The target is an alpha/beta hydrolase from Bacteroidota, possibly a single domain of it.

Target sequence: EQMIALAKMPFDFGDANISKITAPVLIISGDNDGLDKIELIKTYQLLGGAVAADLGAMPKSQLAIVPAQGHVTLMMQTATILNYLDSFLK

Starting nanobody binder, numbered sequentially along the chain: DVQLVESGGGLVQPGGSLRLSCAASGDTFGIYLMGWYRQAPGKQRELVATITDGGSTRYADSVKGRFTISRDNAKNTVYLQMNSLRPEDTAVYYCNAAILIFSYILVAYWGQGTLVTVSS

All structures and binding outcomes described here are computed by a model, and none has been measured.

## Mutant 1

The edits are p.Tyr32Gln/p.Ile101Leu. In the binder, CDR1 residue Tyr32 rests against the target's helical Ile81 and Leu85, and CDR3 residue Ile101 meets target Leu6. Relative to the starting design, the pair is predicted to disfavor complex formation. No reliable pose emerges. Trading a ring for a polar amide may weaken a hydrophobic contact, but the two edits cannot be separated. The starting sequence remains the working design.

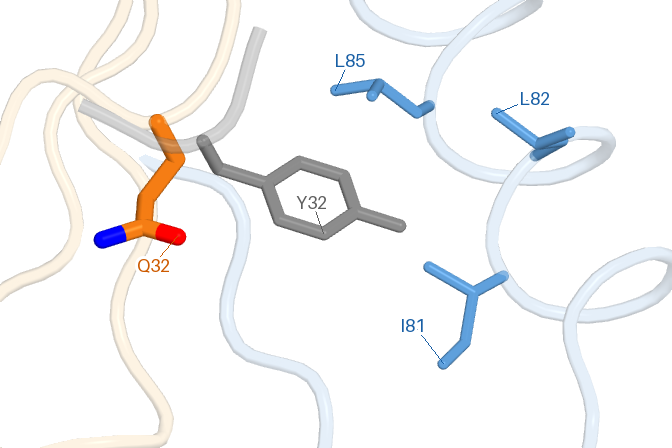
The p.Tyr32Gln edit near target Ile81, Leu82 and Leu85, with the old side chain gray, the new one orange and target residues blue. These views use one predicted model apiece and draw its polar contacts as dashes; the description keeps to bonds found in a majority of the models.

## Mutant 2

The edit p.Phe102Val replaces a CDR3 ring that lies against target Ala5 and Leu6. With it, the binder is expected to bind less avidly, and the edit is dropped. The model cannot place this mutant with confidence. Valine is also hydrophobic, so the loss probably reflects its shorter reach or different shape.

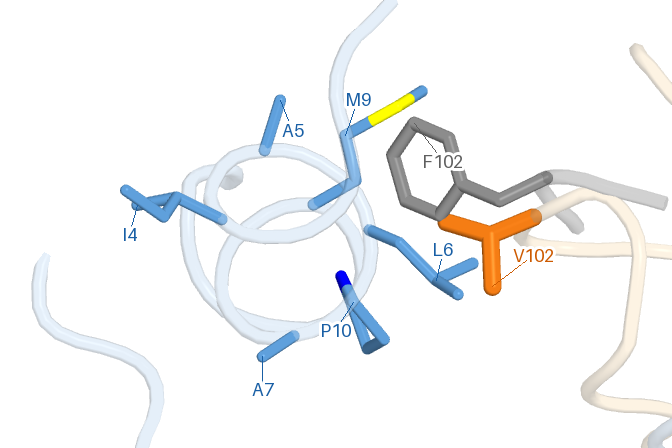
The p.Phe102Val edit near target Ala5, Leu6 and Met9.

## Mutant 3

In CDR3, p.Ala98Glu changes a residue that only grazes target Leu85. In predicted binding, the mutant is impaired, and Ala98 stays. Its docking is uncertain. A larger, charged side chain may be hard to accommodate beside a leucine, where it would shed water without an obvious partner.

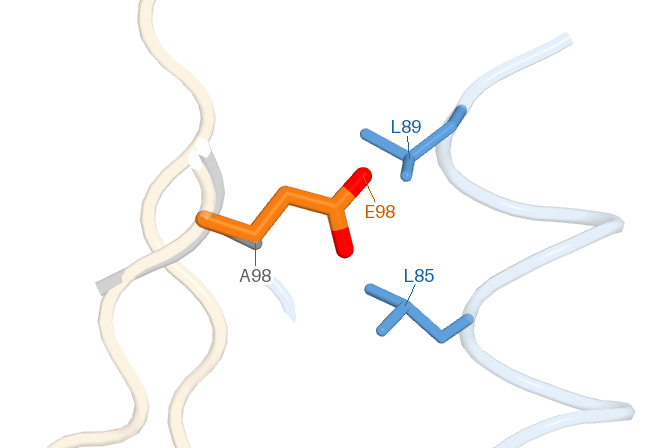
The p.Ala98Glu edit, laid onto the earlier design's pose, near target Leu85 and Leu89.

## Mutant 4

This mutant carries p.Tyr32Thr/p.Asn96Val. Binder Tyr32 covers target Ile81 and Leu85, while Asn96 in CDR3 touches Leu89 on the same helical face. Compared with the working design, the pair seems in the model to disfavor complex formation, and it is discarded. No dependable pose results. Both Tyr32 replacements remove the ring, which suggests that it matters, although each comes with a second edit.

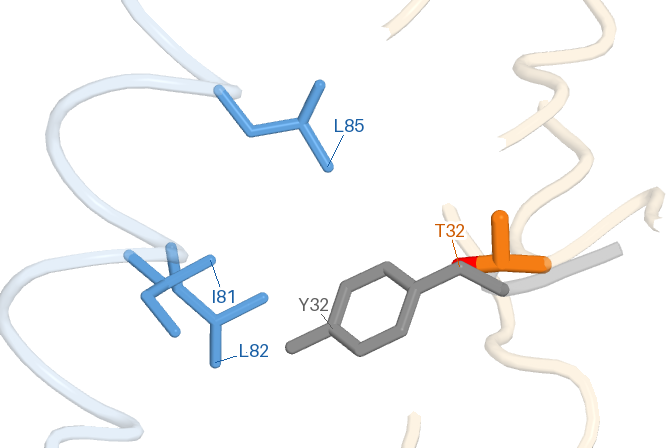
The p.Tyr32Thr edit near target Ile81, Leu82 and Leu85.

## Mutant 5

The edits are p.Leu33Gly/p.Leu106Glu. CDR1 residue Leu33 contacts target Leu85. CDR3 residue Leu106 lies against Leu26 in a target strand and shares a backbone hydrogen bond with it. By prediction, the binder may well bind less avidly, so neither edit is kept. The complex has no well-defined arrangement. Glycine removes a nonpolar side chain and glutamate brings charge to a nonpolar surface, and either could be responsible.

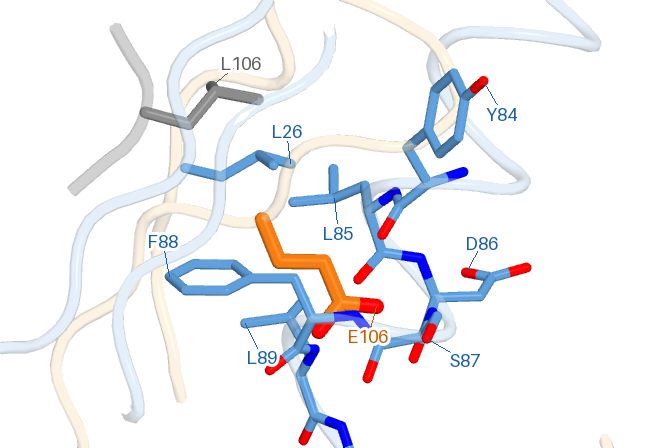
The p.Leu106Glu edit, laid onto the earlier design's pose, near target Leu26, Leu85 and Phe88.

## Mutant 6

The edit p.Ser103Arg alters a CDR3 residue in marginal contact with target His71 and Met75. Computed binding is impaired, and Ser103 is retained. The model settles on no trustworthy pose. Arginine may be too bulky here, and neither of those target residues offers a complementary negative charge.

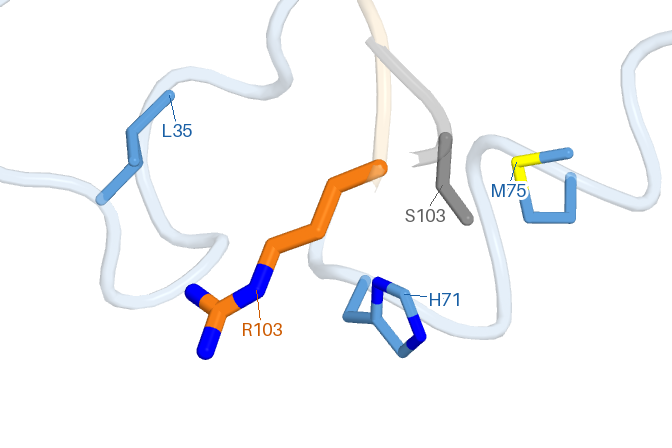
The p.Ser103Arg edit near target Leu35, His71 and Met75.

## Mutant 7

In CDR2, p.Arg58Ser replaces the binder's salt-bridge partner for target Asp86. Relative to the working design, the edit is predicted to disfavor complex formation and is set aside. The binder's position becomes uncertain. Serine is short and neutral, so loss of the ion pair is the likely cause.

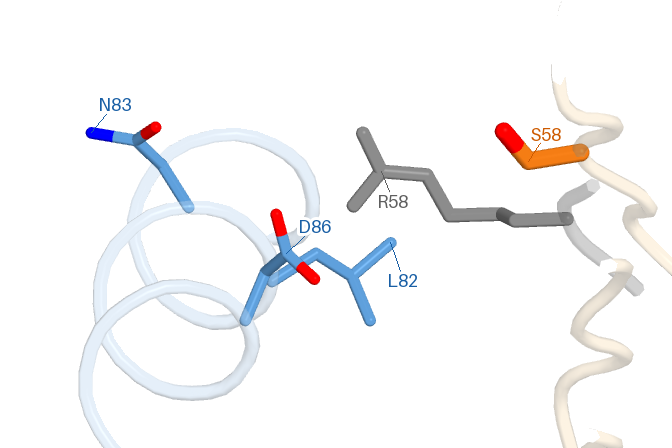
The p.Arg58Ser edit near target Leu82, Asn83 and Asp86.

## Mutant 8

The edit p.Val107Trp enlarges a CDR3 residue that sits against Val25 in the target strand. The binder is now expected to bind less avidly, so Val107 stays. No convincing complex forms in the model. A compact, beta-branched residue suits an extended backbone, whereas an indole may crowd the neighboring strand.

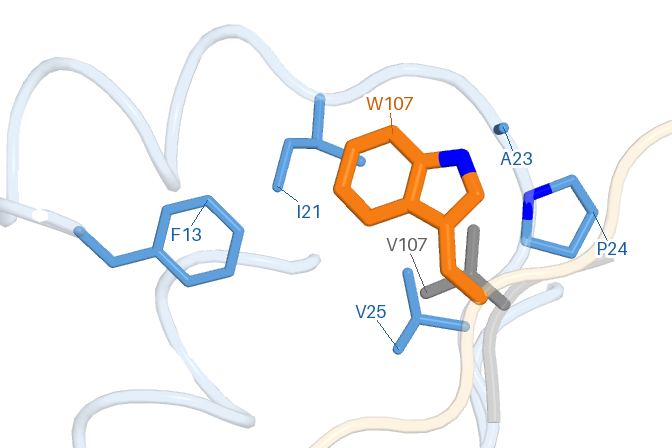
The p.Val107Trp edit near target Phe13, Pro24 and Val25.

## Mutant 9

The edit p.Asp27Leu falls on a CDR1 residue with no persistent target contact. As for predicted binding, the mutant is impaired and is not carried forward. It yields no reliable pose, and the contacts do not explain why.

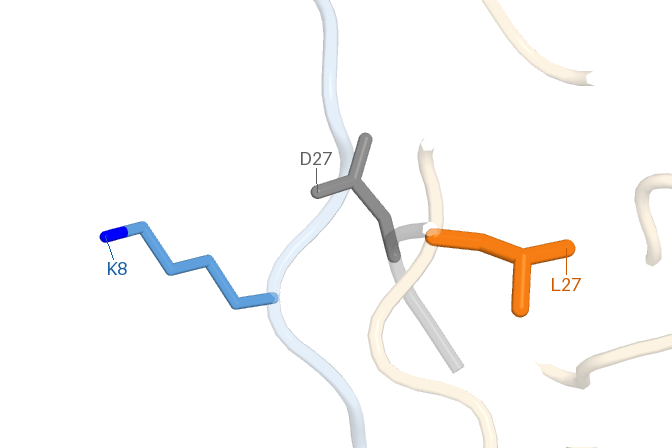
The p.Asp27Leu edit, shown with target Lys8.

## Mutant 10

The edit p.Tyr104Phe removes a hydroxyl from CDR3. Binder Tyr104 touches target Leu35 and forms a backbone hydrogen bond with Ile28. Against the working design, the edit is predicted to favor complex formation, and this mutant becomes the working design.

Phe104 keeps both interactions and also reaches target Phe11, Phe13, Ile27 and Leu40. These loop, strand and helix residues make a hydrophobic pocket. Burying a hydroxyl without a hydrogen-bond partner is costly, so the plain ring probably settles into this pocket more readily.

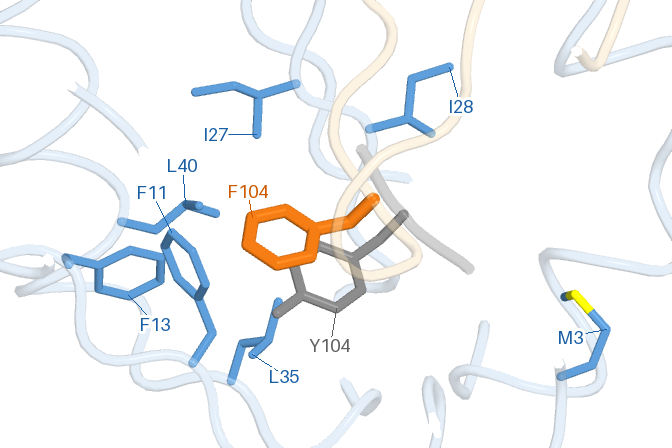
The p.Tyr104Phe edit among target Phe11, Phe13, Ile27, Leu35 and Leu40.

## Mutant 11

The edit is p.Arg58Leu. In the working design, binder Arg58 leans on target Leu82 as well as pairing with Asp86. With leucine, the binder is expected to bind far less avidly, and the edit is rejected. The model finds no secure placement. Leucine might suit Leu82, but nonpolar contact apparently cannot replace the salt bridge.

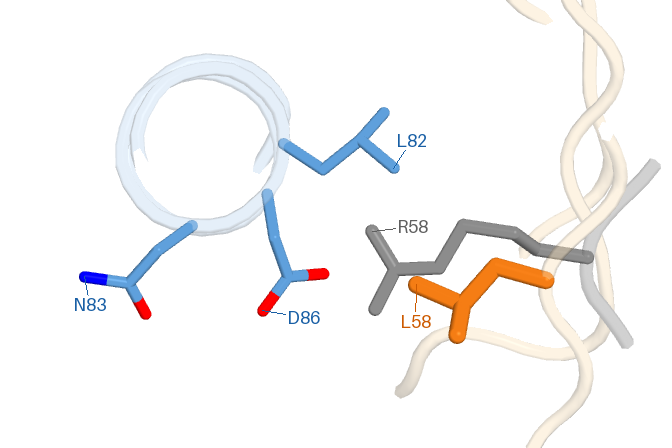
The p.Arg58Leu edit near target Leu82, Asn83 and Asp86.

## Mutant 12

The edit p.Arg58Tyr puts a ring in place of the binder arginine that contacts target Leu82 and Asp86. Modelled binding is severely impaired, so Arg58 remains. The pose is again unresolved. Tyrosine offers bulk and a hydrogen-bond donor, so its outcome suggests that this site calls for arginine's charge and reach.

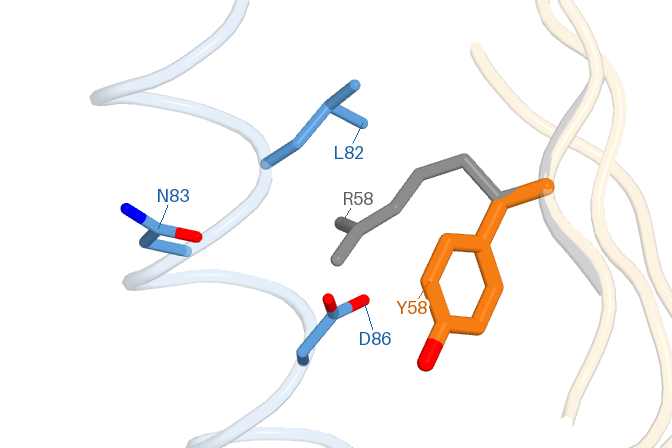
The p.Arg58Tyr edit, laid onto the earlier design's pose, near target Leu82, Asn83 and Asp86.

## Mutant 13

The edit p.Leu106Tyr changes the CDR3 residue that meets target Leu26 through both side chain and backbone. Relative to the working design, it seems in the model to favor complex formation, and it joins Phe104 in the new working design.

Tyr106 preserves the Leu26 interactions and extends to target Ile28, Ile81 and Leu85. Elsewhere, binder Ala108 regains a contact with target Phe88. The larger ring probably fills space between the target's strand and helix that leucine leaves open.

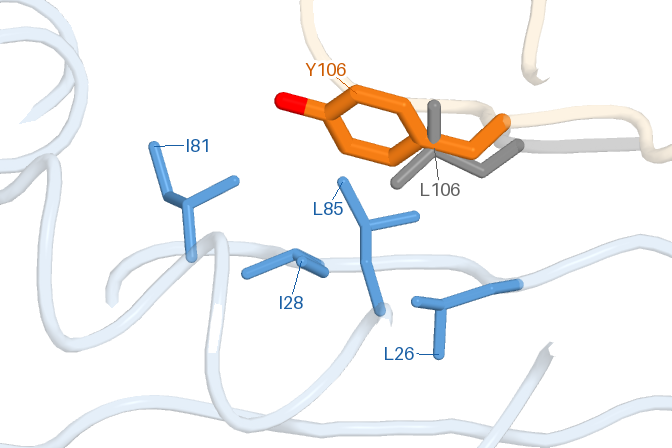
The p.Leu106Tyr edit among target Leu26, Ile28, Ile81 and Leu85.

## Mutant 14

The edit p.Tyr106Arg replaces the binder ring spanning target Leu26, Ile28, Ile81 and Leu85, at the position hydrogen-bonded to the Leu26 backbone. The binder is predicted to bind much less avidly, and Tyr106 is kept. No credible pose is obtained. Length alone appears insufficient, since arginine brings a charge into a hydrophobic groove, as glutamate does in mutant 5.

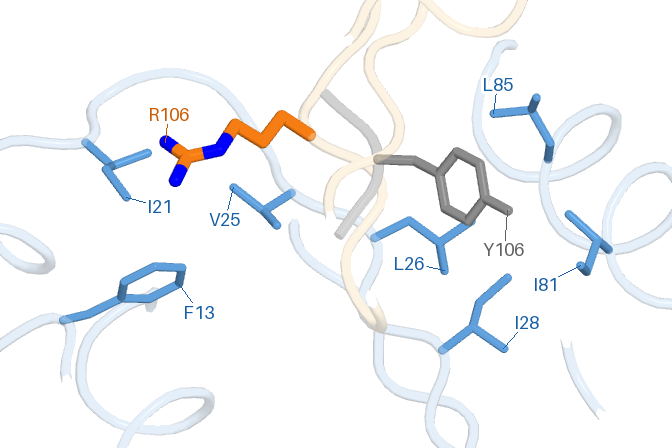
The p.Tyr106Arg edit near target Leu26, Ile28, Ile81 and Leu85.

## Mutant 15

The edits are p.Asp27Asn/p.Asn96Met. Binder Asp27 has no lasting target contact, and Asn96 touches target Leu89. In computed binding, the mutant is improved, and both edits enter the working design.

Asn27 still makes no stable contact, and Met96 lies against Leu89. Contacts disappear between binder Leu33 and target Leu85, binder Phe102 and target Met9, and binder Ala108 and target Phe88, so the contacts alone do not explain the gain. Flexible, nonpolar methionine may fit Leu89 better than asparagine, or than the branched valine of mutant 4. Neither edit is tested alone, however, so neither can take the credit.

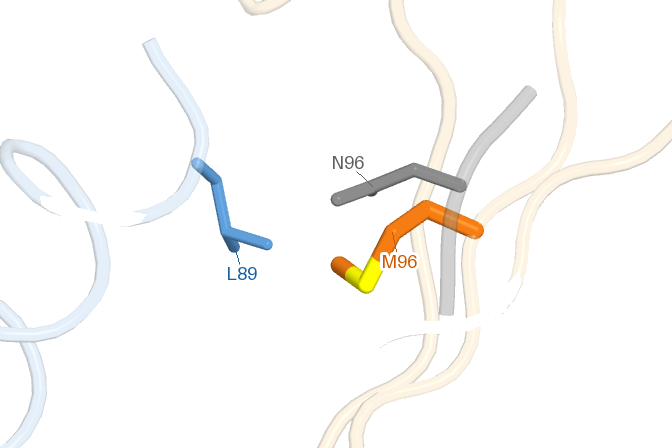
The p.Asn96Met edit beside target Leu89.

## Mutant 16

This mutant carries p.Phe104Val/p.Tyr106Leu. Binder Phe104 now contacts target Phe11, Ile27, Leu35 and Leu40, while Tyr106 contacts Ile28, Ile81 and Leu85. Their backbones bond to target Ile28 and Leu26, respectively. Compared with the working design, the pair is predicted to strongly disfavor complex formation and is discarded.

Both backbone hydrogen bonds survive, but Val104 touches only target Ile28, Ser29 and Leu35, and Leu106 only Leu26. Binder Tyr32 loses target Leu85, and binder Leu33 and Thr52 lose target Leu82. Backbone pairing seems unable to compensate for underfilled hydrophobic sites. Mutant 13 supports a cost for leucine at position 106, but the share due to Val104 is unknown.

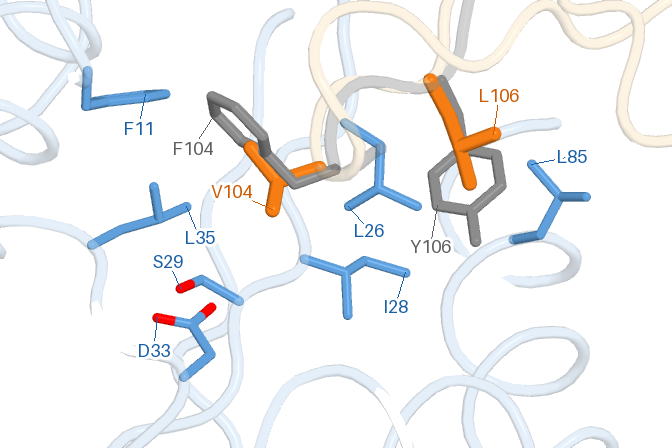
The p.Phe104Val/p.Tyr106Leu edits near target Phe11, Leu26, Ile28, Leu35 and Leu85.

## Mutant 17

The edits are p.Arg58Thr/p.Tyr106Ile. Binder Arg58 contacts target Leu82 and pairs with Asp86, while Tyr106 bonds to the target's Leu26 backbone and covers Ile28, Ile81 and Leu85. With both edits, the binder is expected to bind far less avidly, and the working design stands.

The pose shifts. Thr58 retains Leu82 but has no salt bridge. Ile106 keeps the backbone bond and touches Leu26 and Ile28, but no longer reaches the helix. Binder Tyr32 and Thr52 also lose target Leu85 and Leu82, respectively. Both edits plausibly loosen the hold on the helix, though their effects are not separated.

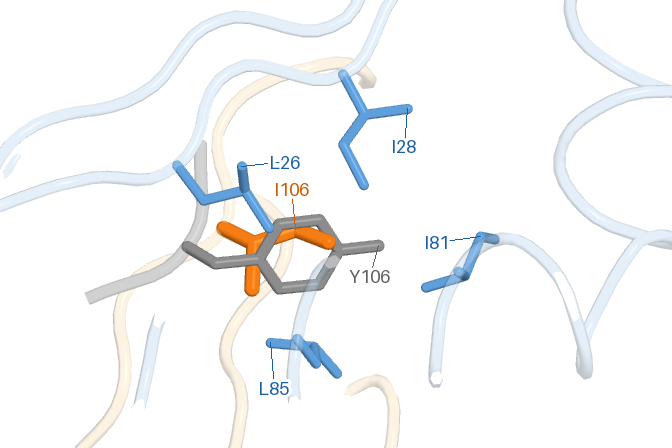
The p.Tyr106Ile edit near target Leu26, Ile28, Ile81 and Leu85.

## Final design and target preferences

The best design is mutant 15, which differs from the start by p.Asp27Asn/p.Asn96Met/p.Tyr104Phe/p.Leu106Tyr. Its predicted binding is far better than that of the starting design, and its interface is modelled with confidence.

Final sequence: DVQLVESGGGLVQPGGSLRLSCAASGNTFGIYLMGWYRQAPGKQRELVATITDGGSTRYADSVKGRFTISRDNAKNTVYLQMNSLRPEDTAVYYCMAAILIFSFIYVAYWGQGTLVTVSS

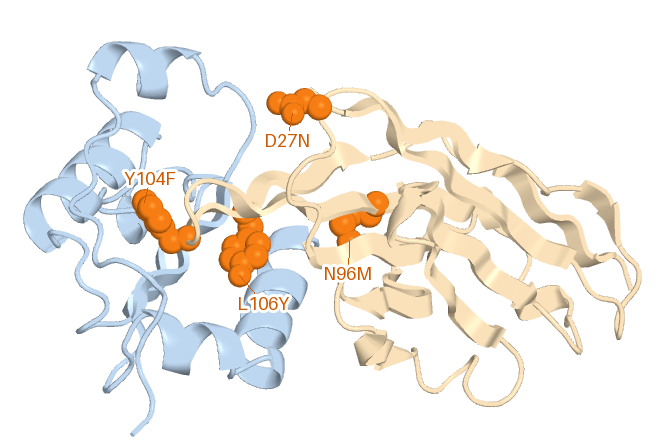
The whole final complex, with the target pale blue, the binder pale orange and side chains that differ from the start as orange spheres.

The predictions favor a CDR3 that pairs with the target strand through backbone hydrogen bonds to Leu26 and Ile28 and fills the adjacent hydrophobic sites with rings. Binder position 104 does best with phenylalanine, in the pocket of target Phe11, Ile27, Leu35 and Leu40. Position 106 does best with tyrosine, which reaches from the strand to Ile81 and Leu85. Nearby, binder Phe102 meets target Phe13, and binder Ile105 and Val107 flank target Val25.

On the target helix, the predictions favor arginine at binder position 58, paired with Asp86, alongside largely nonpolar contacts. Binder Tyr32 covers Ile81 and Leu85, Leu33 and Thr52 meet Leu82, and Tyr37, Met96 and Trp110 surround Leu89. Evidence for Tyr32, Leu33, Met96 and Asn27 comes only from paired edits.

The predictions argue against neutral replacements for binder Arg58, charge at positions 98, 103 or 106, and small aliphatic residues in place of the CDR3 rings. They also disfavor tryptophan at position 107 and, for reasons the contacts leave unclear, leucine at position 27.